# Engineering a nanobody against ZapA

The target was the bacterial cell division protein ZapA.

Target sequence: MKHISYSFSDSDIEVILFTLTVFPSLELEETEAQAAINLQCCRSAGEKLIKRRTDIAPNEFRVIYASLHAAQLINQGELETDTETKKKCTGYLFTINKLVSIFDKQMS

Starting nanobody: QVQLVESGGGLVQAGGSLRLSCAASGFTVSSSTMRWYRQAPGKEREWVAAIAPNEPFTYYADSVKGRFTISRDNAKNTVYLQMNSLKPEDTAVYYCNVLGGEDDEDADHYWGQGTQVTVSA

Every structure and outcome described here was predicted by computation, and none was measured.

## The CDR2 aromatic residues

Step 1 introduced p.Phe57Tyr into the starting nanobody, the first parent (numbering is sequential along each chain). Phe57, in CDR2, lay against ZapA's Thr21, Leu39, Cys42 and Arg43. The variant ranked far lower and was discarded. Tyr57 kept the other contacts but lost Cys42, and the binder's Thr33 came away from target Leu17. Tyrosine adds only a hydroxyl, so this site probably lacked the room or the hydrogen-bond partner to accept one.

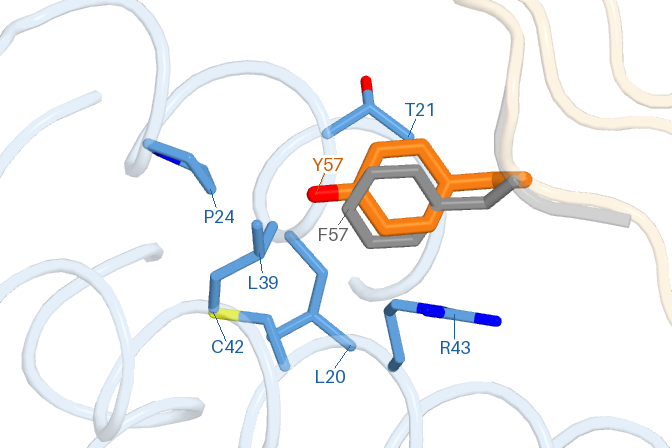
The p.Phe57Tyr mutation, with the old side chain in gray, the new one in orange, and ZapA residues including Thr21, Leu39, Cys42 and Arg43 in blue. These views use one predicted model apiece and draw its polar contacts as dashes; the discussion ignores those that don't recur across predictions.

Step 2, p.Tyr59Leu, replaced a nearby ring that rested on Gly46, Glu47 and Ile50 of a ZapA helix. The result was a large predicted loss. The variant could not be placed reliably on the target, leaving no contacts to interpret. Glycine leaves a shallow hollow on a helix, which a flat ring may cover better than a branched leucine.

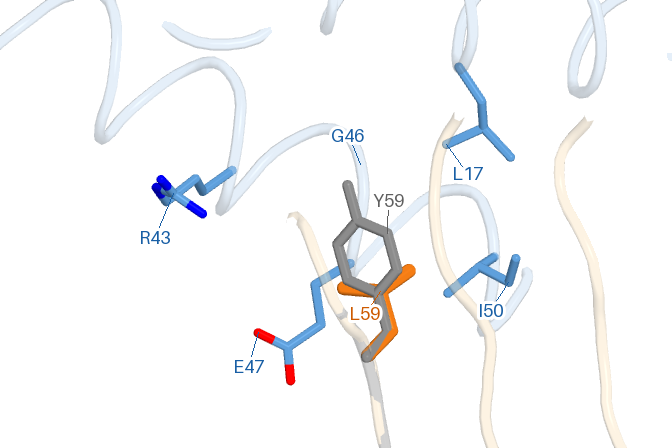
The p.Tyr59Leu variant laid onto the parent's pose, beside ZapA's Gly46, Glu47 and Ile50.

Step 3 cut the same ring back to a methyl group with p.Tyr59Ala. This too ranked far lower, with no dependable binding mode. Alanine presumably could not span the surface from target Gly46 to Ile50, and the parent kept its tyrosine.

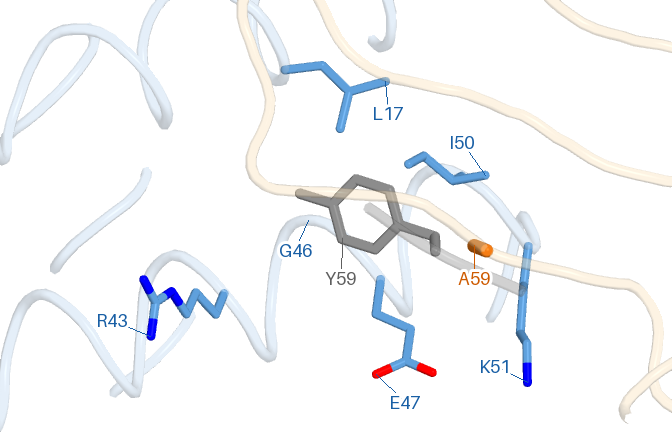
The p.Tyr59Ala mutation near ZapA's Gly46, Glu47 and Ile50.

## The CDR loops around ZapA's helices

Step 4 made p.Glu105Ser in CDR3, where the glutamate had no consistent contact with ZapA. The variant ranked higher and became the parent. Ser105 had no consistent partner either, so the contacts did not explain the gain.

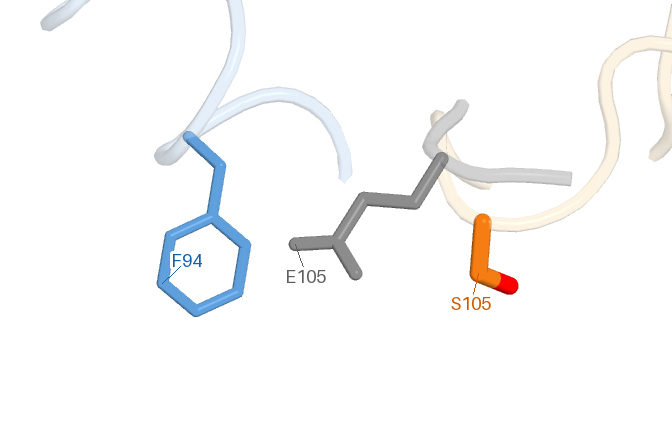
The p.Glu105Ser mutation, shown with ZapA's Phe94.

In step 5, p.Pro53Gly removed a CDR2 proline that sat against target Phe18. A predicted gain followed, and the mutation was carried forward alongside Ser105. Gly53 only grazed target Thr21, and the binder's Thr33 lost target Leu17, but its Phe57 now reached ZapA's Leu20 as well. A smaller, more flexible residue may have let the loop settle and seat that ring more fully.

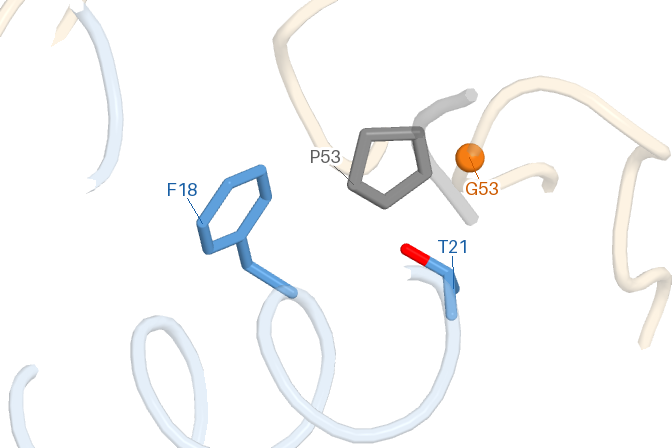
The p.Pro53Gly mutation beside ZapA's Phe18 and Thr21.

Step 6 combined two mutations, p.Ser32Leu/p.Asp104Leu. Ser32, in CDR1, made only glancing contact with target Glu14 and Lys88. Asp104, in CDR3, lay against ZapA's Tyr92 and Thr95, hydrogen-bonded to the side chain and backbone of that threonine, and shared a main-chain hydrogen bond with target Gly91. The pair ranked far below the parent. Leu32 merely brushed target Glu14 and Tyr92, while Leu104 held no lasting contact. New interactions from binder Thr33 to target Glu14 and from binder Tyr59 to target Leu17 did not compensate. Losing the aspartate's hydrogen bonds was a plausible cause, although neither mutation was tested alone.

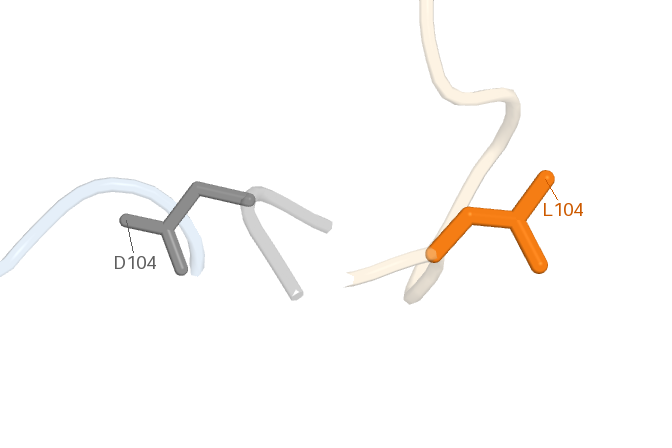
The p.Asp104Leu mutation with the parent laid onto the new pose, and no ZapA residue near enough to draw.

Step 7, p.Gly101Leu, added a side chain to a CDR3 glycine whose backbone hydrogen-bonded to target Lys88. It brought a large predicted loss. Leu101 traded that bond for contact with ZapA's Ser11 and Tyr92, and binder Glu55 gained a salt bridge to target Arg43. However, the binder's Asp103 and Asp104 both lost their hold on target Gly91. The loop probably depended on glycine's small size or backbone freedom to follow this helix.

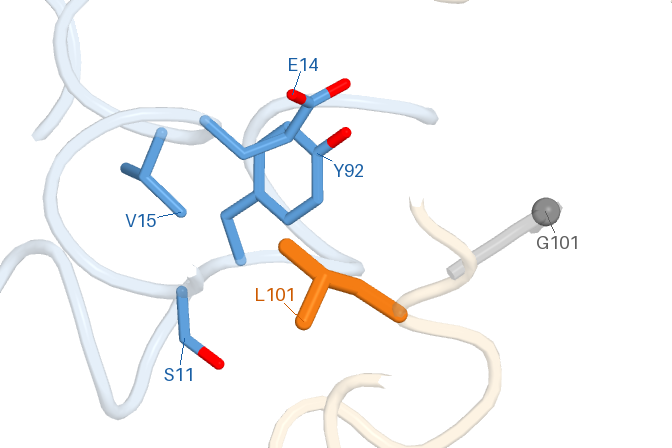
The p.Gly101Leu mutation near ZapA's Ser11, Glu14 and Tyr92, with the parent laid onto the new pose.

In step 8, p.Leu99Ala shortened a CDR3 side chain that leaned on target Asp10 and Glu14. The variant ranked far lower. Ala99 reached only Glu14, and binder Ser31 lost its backbone hydrogen bond to target Lys88. Binder Asp104 gained a hydrogen bond to the backbone of ZapA's Phe94 but no longer packed against the neighboring Thr95. Even acidic residues offer carbon atoms for packing, and leucine's reach across them may have steadied the surrounding loops.

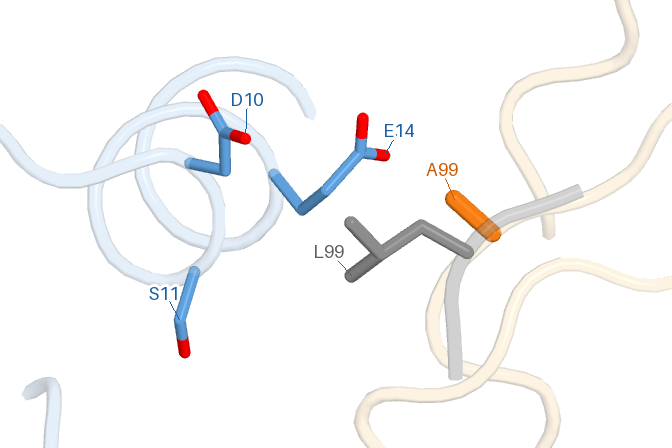
The p.Leu99Ala mutation facing ZapA's Asp10, Ser11 and Glu14.

## The CDR2 and CDR1 face

Step 9 applied p.Phe57Tyr to the parent carrying Gly53 and Ser105, in which Phe57 touched ZapA's Leu20, Thr21, Leu39, Cys42 and Arg43. Once more the predicted loss was large, and this time no trustworthy arrangement of the complex emerged. The same result in two backgrounds strengthened the inference that this largely nonpolar site disfavored the hydroxyl.

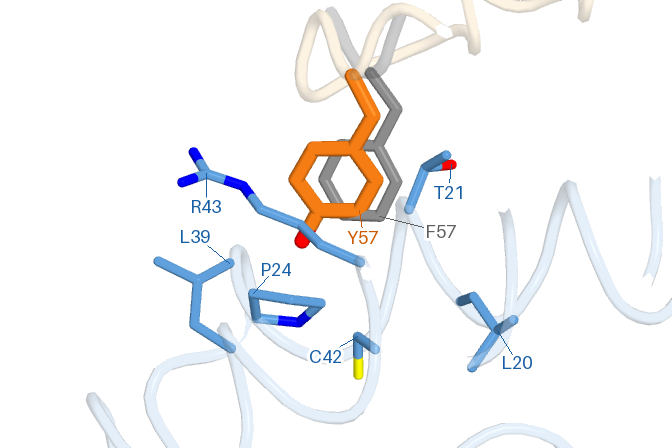
The p.Phe57Tyr mutation among ZapA's Leu20, Thr21, Leu39, Cys42 and Arg43.

Step 10 was p.Gly53Leu/p.Asp103Arg. Gly53 had been just within reach of target Thr21, and Asp103 had rested on target Gly91. Together the mutations ranked far lower. Leu53 met ZapA's Phe18, as proline once had, and the backbone of binder Pro56 gained a hydrogen bond to target Arg43, but Arg103 found no stable partner. Renewed bulk in CDR2, the charge reversal in CDR3, or both could have been responsible.

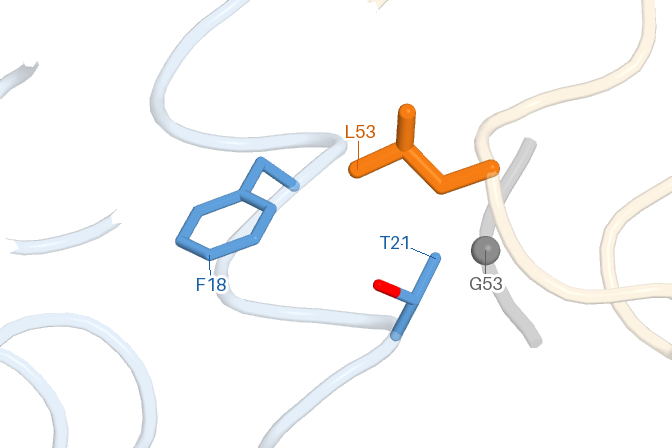
The p.Gly53Leu mutation beside ZapA's Phe18 and Thr21.

Step 11 changed only the glycine near target Thr21, through p.Gly53Arg. A large predicted loss resulted, and the nanobody's position on ZapA became uncertain. Taken with the proline and leucine variants, this suggested that position 53 had little room for a side chain. The parent retained glycine.

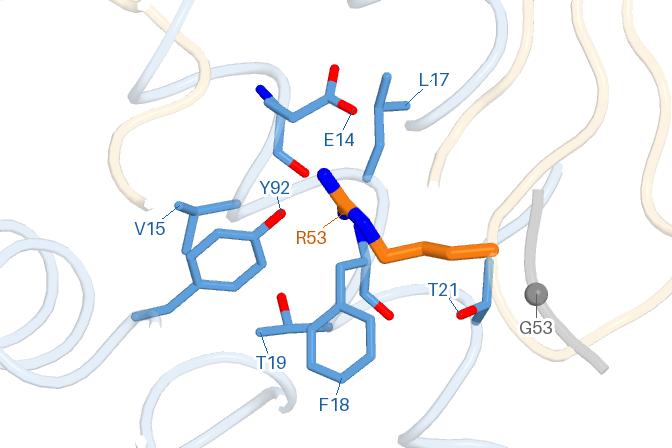
The p.Gly53Arg variant laid onto the parent's pose, near ZapA's Leu17, Phe18 and Thr21.

In step 12, p.Arg35Phe replaced the CDR1 arginine that formed a salt bridge with target Glu14. The variant ranked far below the parent. Phe35 lay against ZapA's Ile50 instead, and the nanobody shifted on the target. Binder Glu102 picked up contacts with target Tyr92 and Phe94, while binder Ser31 and Leu99 lost target Lys88 and Asp10, respectively. The salt bridge probably helped set the binding orientation in a way that a nonpolar contact could not.

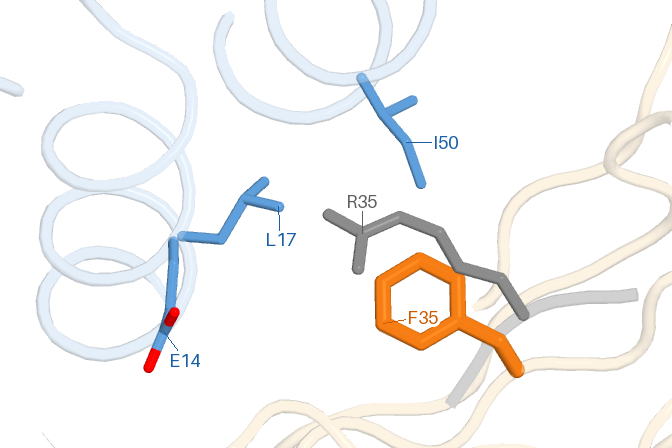
The p.Arg35Phe mutation with ZapA's Glu14, Leu17 and Ile50.

## The far end of CDR3 and the other loops

Step 13 altered adjacent CDR3 residues with p.Ala107Leu/p.Asp108Glu. Ala107 scarcely reached target Ser11, and Asp108 had no regular contact with ZapA. The pair ranked higher, and both mutations joined the parent. Leu107 packed against target Ser11 and Glu14, and its backbone hydrogen-bonded to that serine. Binder Asp104 exchanged its main-chain bond to target Gly91 for a packing contact and added hydrogen bonds to target Phe94 and Thr95, although binder Ser31 and Asp103 lost some packing. Because Glu108 still had no partner, leucine's greater reach seemed the likelier cause, but the two effects were not separated.

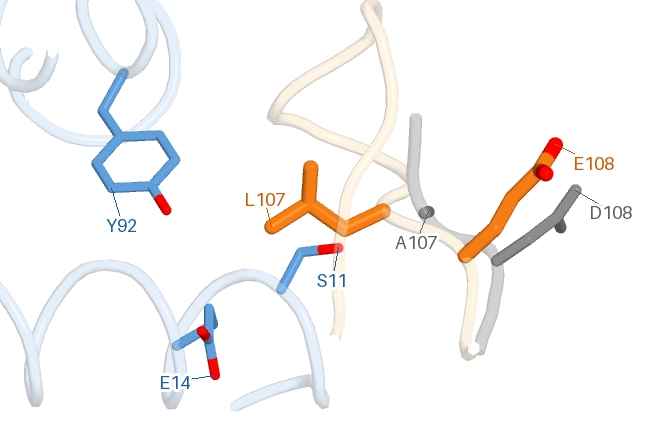
The p.Ala107Leu/p.Asp108Glu mutations, shown with ZapA's Ser11, Glu14 and Tyr92.

Step 14 returned to CDR2 with p.Tyr59Asn, where the ring still covered target Gly46, Glu47 and Ile50. The predicted loss was large, and the variant had no reliably modelled orientation. A polar amide had served no better than leucine or alanine, pointing to a need for tyrosine's broad aromatic face.

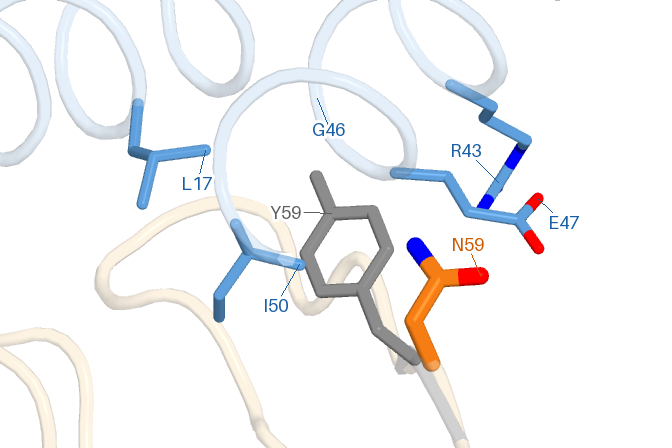
The p.Tyr59Asn variant laid onto the parent's pose, beside ZapA's Gly46, Glu47 and Ile50.

Step 15, p.Ser105Glu, restored the original residue at a position where serine had by now come to rest on target Phe94. The ranking was essentially unchanged, so Ser105 stayed. Glu105 touched the same phenylalanine. The advantage of serine in step 4 had apparently depended on the rest of the loop, an example of how a mutation's value can change with its background.

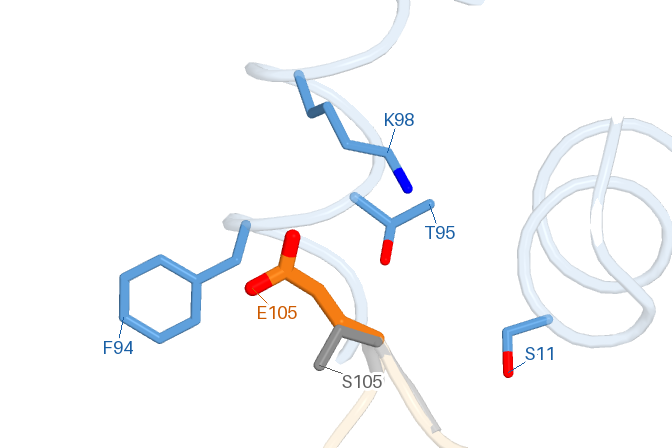
The p.Ser105Glu mutation near ZapA's Phe94, Thr95 and Lys98.

Step 16 paired CDR1 and CDR2 mutations in p.Thr33Ser/p.Ala52Val. Thr33 had lightly touched ZapA's Glu14, Leu17 and Ile50, and Ala52 had skimmed its Thr21. This variant ranked far lower. Ser33 hydrogen-bonded to target Glu14 and Val52 pressed against target Leu17 and Thr21, yet in CDR3, Leu99 lost target Asp10 and Ser105 lost target Phe94. Closer contact on one side may have displaced the other, though neither mutation could be singled out.

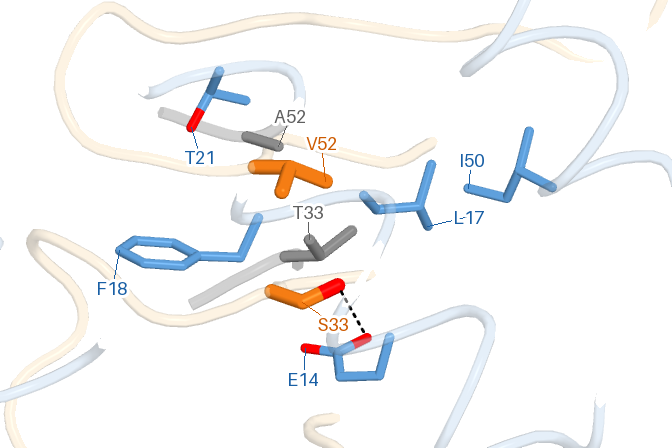
The p.Thr33Ser/p.Ala52Val mutations facing ZapA's Glu14, Leu17, Thr21 and Ile50.

Step 17 introduced charges through p.Ser32Glu/p.Leu107Lys. Ser32 had been in marginal contact with target Lys88, while Leu107 lay on target Ser11 and Glu14 and bonded to the former through its backbone. The outcome was a predicted loss, and the parent was kept. Glu32 formed a salt bridge with ZapA's Lys88 but also approached the negative charge of its Glu14. Lys107 only brushed target Ser11 and Tyr92, and the contacts of binder Asp104 rearranged. Charge repulsion and the loss of leucine's packing could each have contributed.

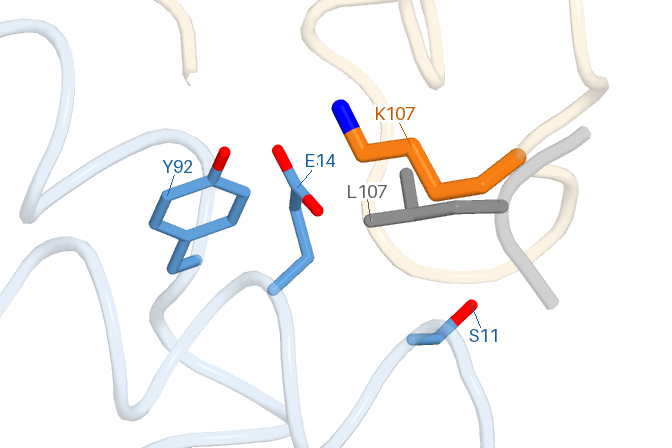
The p.Leu107Lys mutation near ZapA's Ser11, Glu14 and Tyr92.

## The interface as a whole

The best design came from step 13 and carried p.Pro53Gly/p.Glu105Ser/p.Ala107Leu/p.Asp108Glu. It ranked far higher than the starting nanobody, and its interface was predicted with confidence.

Final sequence: QVQLVESGGGLVQAGGSLRLSCAASGFTVSSSTMRWYRQAPGKEREWVAAIAGNEPFTYYADSVKGRFTISRDNAKNTVYLQMNSLKPEDTAVYYCNVLGGEDDSDLEHYWGQGTQVTVSA

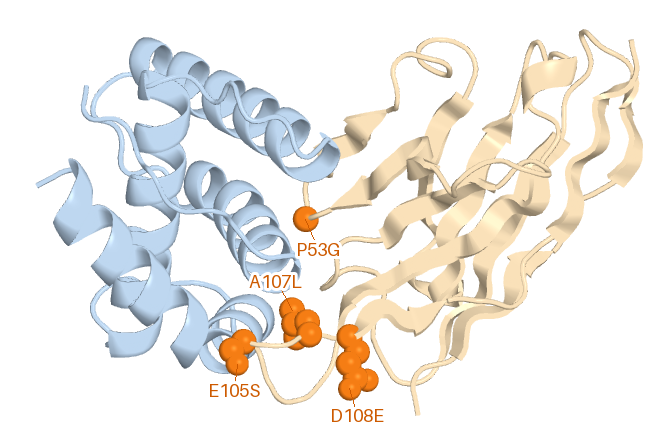
The final complex, with ZapA in pale blue, the nanobody in pale orange, and side chains that differ from the start as orange spheres.

In CDR2, the predictions favored two aromatic anchors: phenylalanine at 57, against ZapA's Leu20, Thr21, Leu39, Cys42 and Arg43, and tyrosine at 59, across its Gly46, Glu47 and Ile50. Glycine was preferred at binder position 53. In CDR1, Arg35 supplied a positive partner for target Glu14. The framework, which was never varied, added Trp47 against target Ile50 and Lys51, along with salt bridges from Asp62 to target Lys51 and from Lys65 to target Glu47.

In CDR3, the predictions favored leucine at 99 over target Asp10 and Glu14, and glycine at 101. They also supported a hydrogen-bonding aspartate at 104 beside target Phe94 and Thr95, and leucine at 107 against target Ser11 and Glu14, although that evidence came only from paired mutations. In the final loop, position 105 accepted either serine or glutamate.

The changes they disfavored most clearly in the binder were a hydroxyl on the ring at 57, loss of the ring at 59, bulk at 53 or 101, a shortened side chain at 99, and a nonpolar ring in place of Arg35. New contacts repeatedly failed to raise the ranking when CDR3 gave up existing ones in exchange.